The target was ribonuclease HII from Pseudomonadota: MNLKSNLICGTDEVGRGCLAGPVVAAAVVLKENIPGLKDSKKLSHKTRSALAKLILENSYFGYGIVNNIQIDKINILKASLLAMKRAILNLPIKPALVLVDGIHKPDLNVPMRTIIGGDASEAEISAASIIAKVYRDNLMIQYNSKFPNYDFINNKGYGTAEHLRLLKINGYCEIHRKSFKGVIDK

The starting design was a 70-residue minibinder: MKIFDAEKIAKESSKFSEDEIEEVEQLLDFIDFLKSFGFSPKEAIQKVRVSFVGKGTKEILKVILKVIQK

The site spanned a target helix bearing K53 and L56, a strand bearing F61 and Y63, and a second helix bearing V134, Y135 and N138. The binder covered this largely hydrophobic surface with F30, F33, L34 and F37 from helix 2 and the loop residue F39. Its helix 3 and the following loop reached the target's strand, N90 and P92.

All structures and outcomes below were predicted by modelling, and none was measured experimentally. Each mutant was compared with the parent, meaning the best design up to that point. Substitutions always refer to the binder.

## Mutant 1: V53Q

V53, in the loop after helix 3, formed a backbone hydrogen bond to target N90. The predicted effect of V53Q on binding was favorable. Glutamine kept the bond and also rested against N90, suggesting that a longer, polar side chain suited this polar neighbor. The mutant became the parent.

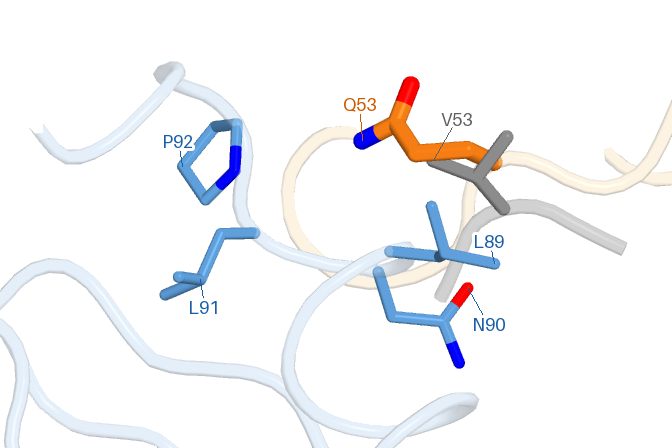
V53Q near target N90 and P92, with the old side chain in gray, the new one in orange and target residues in blue. Throughout, dashed lines are the polar contacts of just the one model drawn; only those that persist from model to model count as bonds in the text.

## Mutant 2: F37H

F37, in helix 2, lay against target S49, A52, K53, L56 and V134, and its backbone hydrogen-bonded to K53. F37H was predicted to be strongly unfavorable for binding. The mutant could not be placed reliably on the target and was discarded. The smaller, more polar histidine ring was probably a poor cover for this largely aliphatic patch.

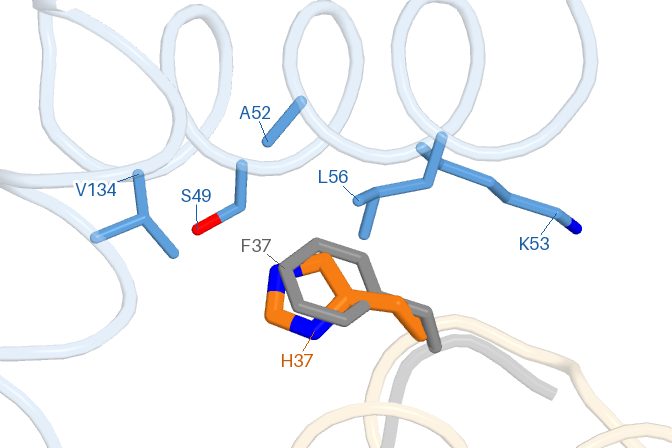
F37H beside target S49, A52, K53, L56 and V134.

## Mutant 3: S51P

S51, in helix 3, touched target F61 and hydrogen-bonded to its backbone. Taken on its own, S51P appeared to disfavor binding in the model. Proline only grazed target N90, and binder Q53 lost its hold on that residue. Lacking both a hydroxyl and a backbone NH, proline could not replace serine as a donor and may also have distorted the helix. The parent was retained.

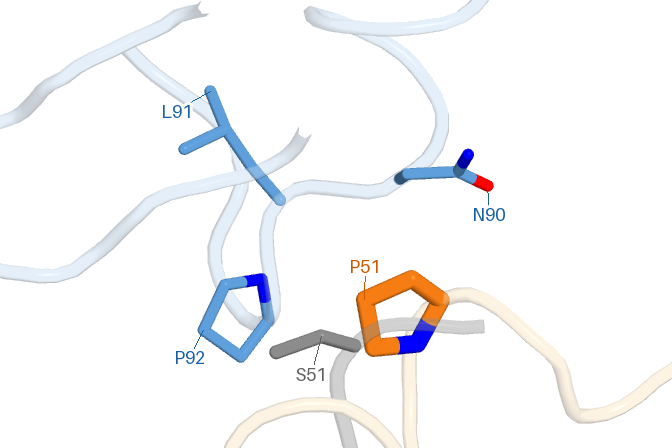
S51P near target N90, L91 and P92, with the old binder superposed on the new pose.

## Mutant 4: F33I

F33, in helix 2, sat among target L56, V134, Y135 and N138. For F33I, the computed effect was unfavorable. No dependable binding arrangement emerged, and phenylalanine was kept. Hydrophobicity alone seemed insufficient here, perhaps because a short, branched side chain could not fill the space of a flat ring.

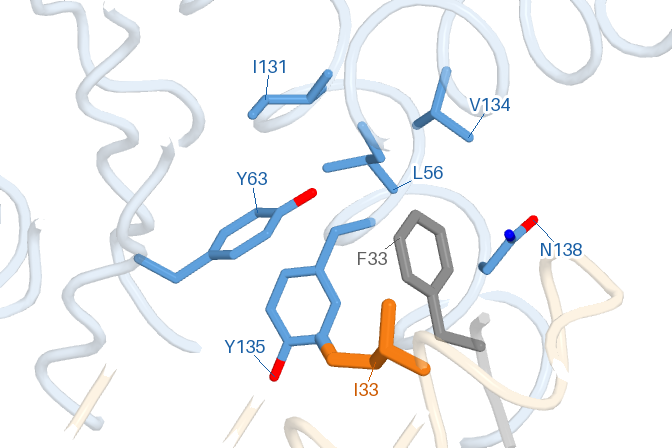
F33I among target L56, V134, Y135 and N138.

## Mutant 5: K47L

K47, in helix 3, lay along target F61 and hydrogen-bonded to the backbone of target L56. K47L was predicted to be unfavorable for binding. The binder shifted, bringing L47 against target Y135 with a backbone hydrogen bond, while binder L34 and F37 lost target L56 and S49, respectively. Removing the side-chain donor may have released helix 3 from its position. The substitution was dropped.

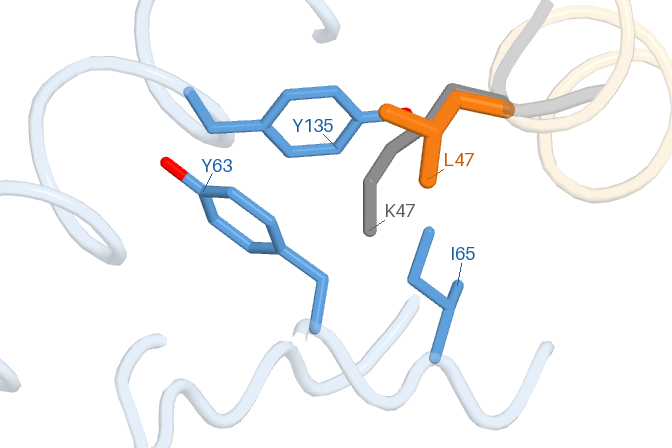
K47L near target Y63, I65 and Y135, with the old binder superposed on the new pose.

## Mutant 6: E25F

E25, in helix 2, had no persistent contact with the target. By itself, E25F appeared to favor predicted binding strongly. The new ring settled against target L139, Y143 and K146, whose leucine, aromatic and lysine carbons plausibly offered an unused nonpolar surface.

The binder also repositioned. Its D19 reached target I69 and its E22 hydrogen-bonded to target Y143, although its E18 approached the like-charged target E174. Binder F30, F33 and F37 gave up target F61, L56 and S49, respectively. This mutant, V53Q+E25F, became the parent.

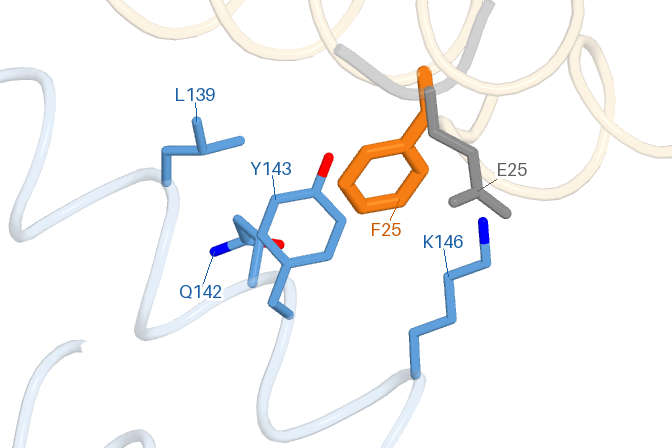
E25F beside target L139, Q142, Y143 and K146, with the old binder superposed on the new pose.

## Mutant 7: K47H

In the new parent, K47 touched target F61 and shared a backbone-to-backbone hydrogen bond with target Y63. The modelled effect of K47H was unfavorable. Histidine preserved both interactions and added a hydrogen bond to the F61 backbone, so the contacts did not explain the decline. Lysine was retained.

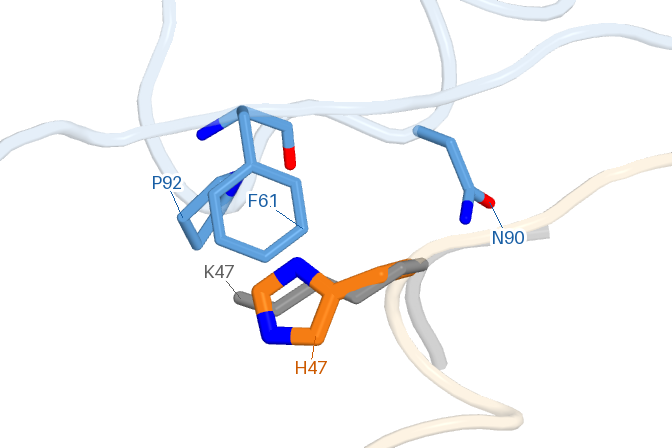
K47H near target F61, N90 and P92.

## Mutant 8: V50R

V50, in helix 3, nestled against target R86, L89 and N90, with a backbone hydrogen bond to N90. V50R was computed to be highly unfavorable for binding. In a shifted pose, arginine touched only target P92. Binder F37 recovered earlier contacts, but D19 and E22 lost target I69 and Y143. Bulk and positive charge near target R86 may have been hard to accommodate in this parent, which was kept.

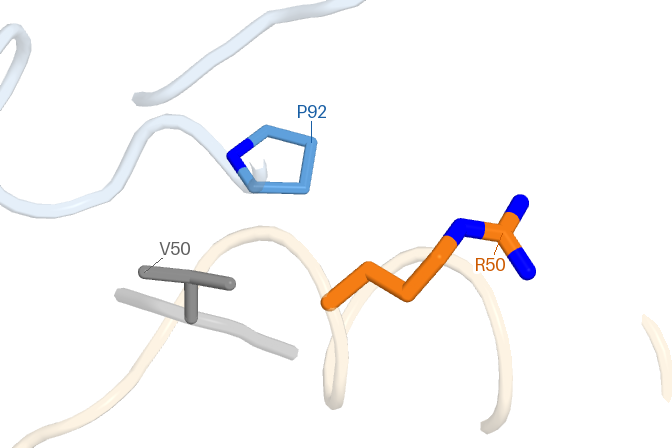
V50R near target P92, with the old binder superposed on the new pose.

## Mutant 9: F25S+L34Q+K47L

Binder F25 covered target L139, Y143 and K146, L34 contacted target L56 and F61, and K47 met target F61 and Y63. Taken together, F25S+L34Q+K47L appeared to disfavor binding severely in the model. The mutant had no well-defined placement and was rejected. Loss of hydrophobic surface at separate points along helix 2 was a plausible cause, although the individual contributions could not be separated.

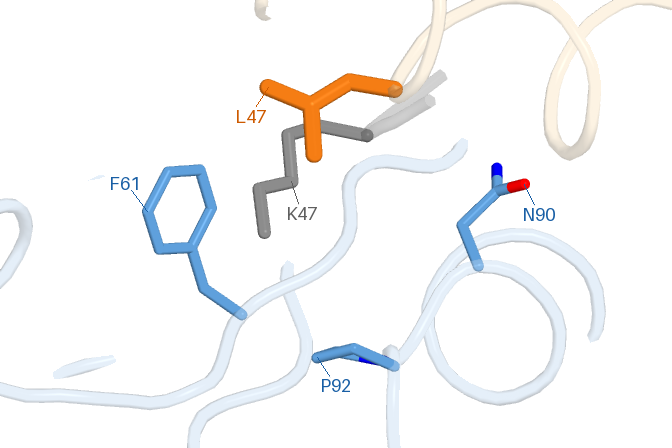
K47L near target F61, N90 and P92, with the mutant superposed on the earlier design's pose.

## Mutant 10: F30L

F30, in helix 2, rested against target Y63 and Y135. The prediction for F30L was unfavorable. Leucine still reached both tyrosines, and binder Q26 gained target I65, but binder F25 lost target K146 and V48 lost I65. The larger ring probably fitted the tyrosines better and helped position the neighboring contacts. F30 was kept.

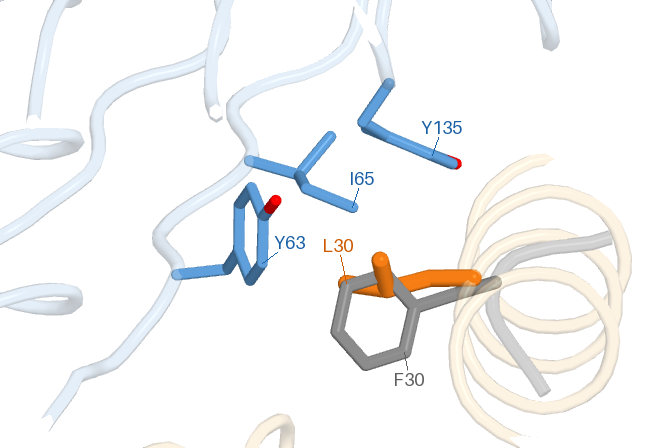
F30L beside target Y63, I65 and Y135.

## Mutant 11: V48T

V48, in helix 3, contacted target I65. V48T was expected to be unfavorable for binding. Threonine made no lasting target contact, and the backbone bond between binder K47 and target Y63 disappeared. Gains elsewhere, including binder E22 against target I175, did not compensate. Because threonine resembles valine in shape, the likely problem was a hydroxyl replacing a methyl group near isoleucine. The parent stood.

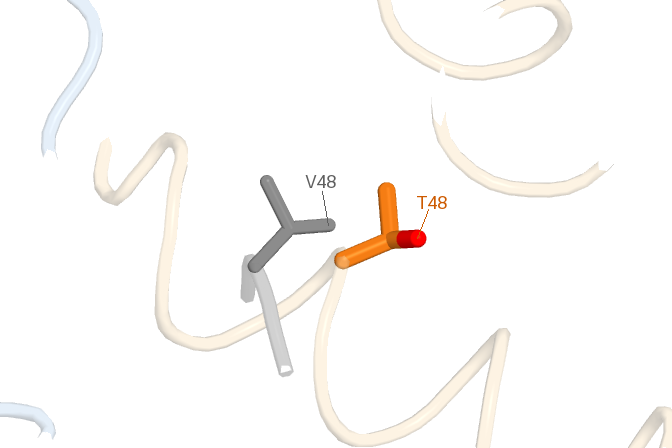
V48T, with the old binder superposed on the new pose and no target residue close enough to be drawn.

## Mutant 12: F25Q

F25 occupied the surface formed by target L139, Y143 and K146. Taken alone, F25Q appeared to weaken predicted binding. Glutamine did not stay in contact with the target, and the binder moved, losing the D19 and E22 contacts with target I69 and Y143 while regaining some of its original ones. Glutamine thus resembled the starting glutamate, suggesting that the benefit of F25 came from the ring rather than simply from removing a charge. F25 was retained.

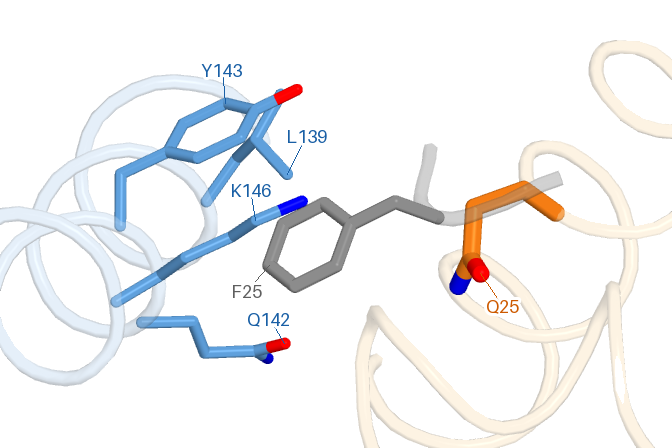
F25Q beside target L139, Q142, Y143 and K146.

## Mutant 13: Q46R+R49L+S51E

In helix 3, Q46 and R49 only brushed target N90. S51 touched target I65 and hydrogen-bonded to the backbones of target Y63 and I65, while its own backbone bonded to target R86. The computed effect of Q46R+R49L+S51E was strongly unfavorable. No reliable complex was obtained, and the mutant was set aside. Glutamate would be an awkward replacement for a small donor against a strand, but the other substitutions could also have contributed.

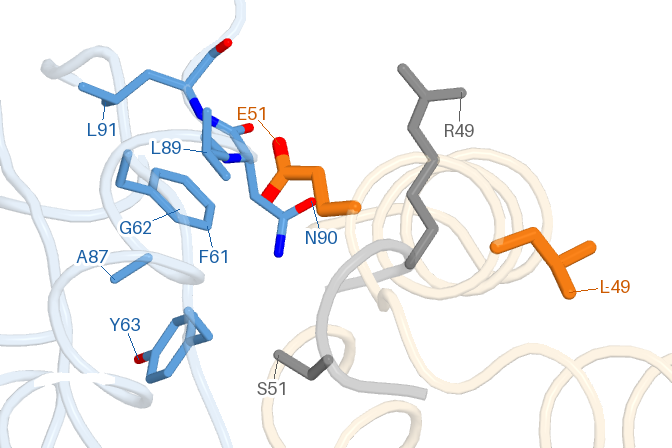
S51E and R49L near target F61, Y63 and N90, with the mutant superposed on the earlier design's pose.

## Mutant 14: F33Y

F33 now contacted target V134, Y135 and N138. F33Y was predicted to be about neutral for binding. Tyrosine met the same residues, although binder L34 lost target L56. Alongside F33I, this suggested that the position needed an aromatic ring and tolerated a hydroxyl without benefiting from it. The parent was unchanged.

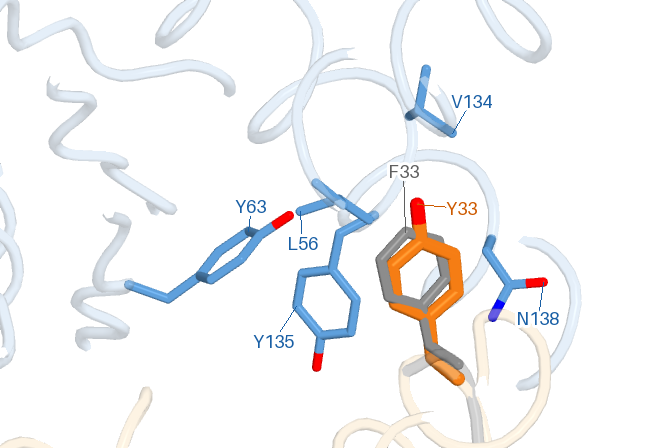
F33Y among target L56, V134, Y135 and N138.

## Mutant 15: L34D+F37Q+K47L

Binder L34 lay against target L56 and F61, F37 against target K53 and L56, and K47 against target F61 and the Y63 backbone. As a set, L34D+F37Q+K47L appeared to disfavor modelled binding strongly. Its position on the target was unresolved, and it was discarded. Surrounding L56 with charged and polar groups probably disrupted hydrophobic packing, though no single substitution could be blamed.

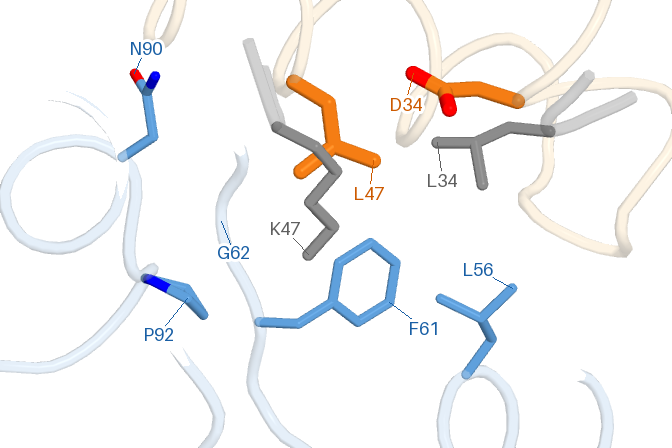
K47L and L34D near target L56, F61 and N90, with the mutant superposed on the earlier design's pose.

## Mutant 16: Q26L+K47H+V50R

Q26, in helix 2, hydrogen-bonded to target Y143. Binder K47 met target F61 and Y63, and V50 met target R86, L89 and N90. The predicted effect of Q26L+K47H+V50R was favorable, and the mutant became the parent.

L26 took over the contact with target L139 from binder F25. H47 again added a hydrogen bond to the target F61 backbone, and R50 this time stayed against target L89 and N90, keeping the backbone bond to N90. Binder E18 left the like-charged target E174, although K11 approached target K146.

K47H and V50R had each lowered predicted binding in the same parent. Leucine against L139 may have steadied a pose that accommodated them, but Q26L was never examined alone, so the gain belonged to the combination.

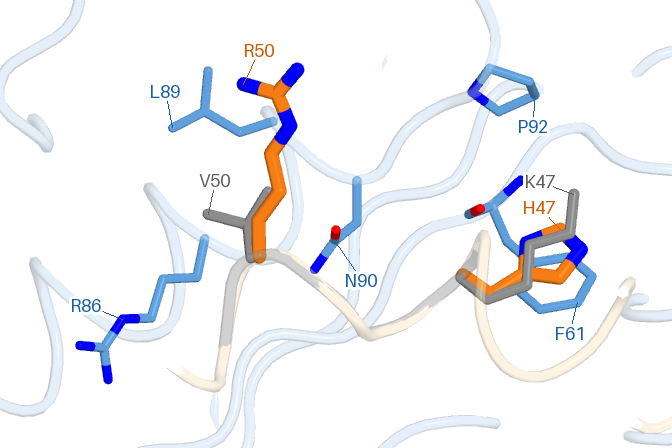
K47H and V50R near target F61, R86, L89, N90 and P92.

## Mutant 17: F37M

F37 rested against target K53 and L56. F37M was computed to be unfavorable for binding. Methionine kept both contacts and added a backbone hydrogen bond to K53, but farther along the helix binder E22 lost its packing with target Y143 and F25 lost target K146. A flexible chain may have braced helix 2 less well than a rigid hydrophobic ring. The substitution was not kept.

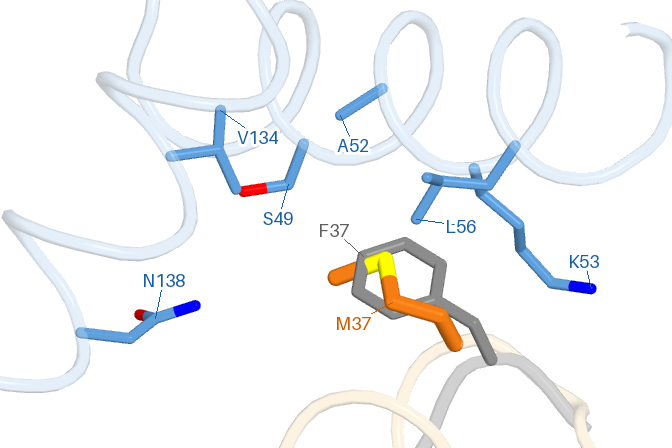
F37M beside target K53, L56 and V134.

## The final design and the site's preferences

The best design overall was mutant 16, carrying E25F+Q26L+K47H+V50R+V53Q: MKIFDAEKIAKESSKFSEDEIEEVFLLLDFIDFLKSFGFSPKEAIQHVRRSFQGKGTKEILKVILKVIQK

It was predicted to bind far better than the starting design, with a confidently modelled interface.

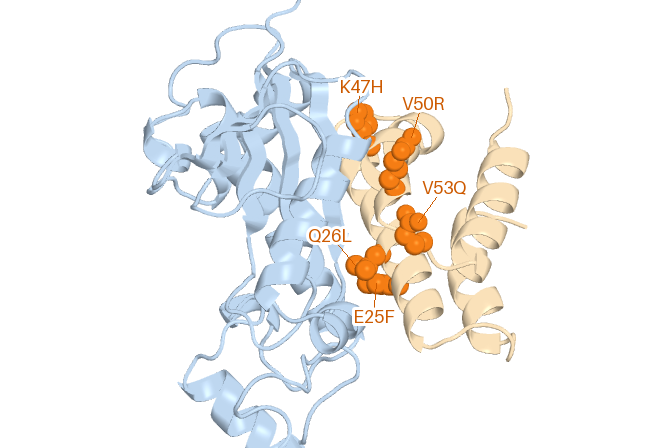
The final complex, with the target in pale blue, the binder in pale orange and side chains that differ from the start as orange spheres.

The predictions favored a long hydrophobic face on binder helix 2. Phenylalanine was preferred at position 25 against target Y143 and K146, at 30 against Y63 and Y135, and at 37 against K53 and L56. Position 33 accepted phenylalanine or tyrosine against target V134, Y135 and N138. Binder L26 covered target L139, and L34 and F39 covered L56 and F61, although their individual contributions were not isolated. At the margin, binder D19 and E22 hydrogen-bonded to target N67 and Y143, and E7 formed a salt bridge with K146.

In helix 3, the predictions favored a small hydrogen-bond donor, serine, at position 51 against the target strand, and nonpolar valine at 48 against I65. Glutamine at loop position 53 helped early, though it had no contact in the final interface. H47 and R50 were favored only in combination with each other and L26. The changes to avoid were polar or smaller replacements for the helix 2 phenylalanines, leucine at 47, threonine at 48 and proline at 51. An added hydrogen bond did not by itself ensure better predicted binding.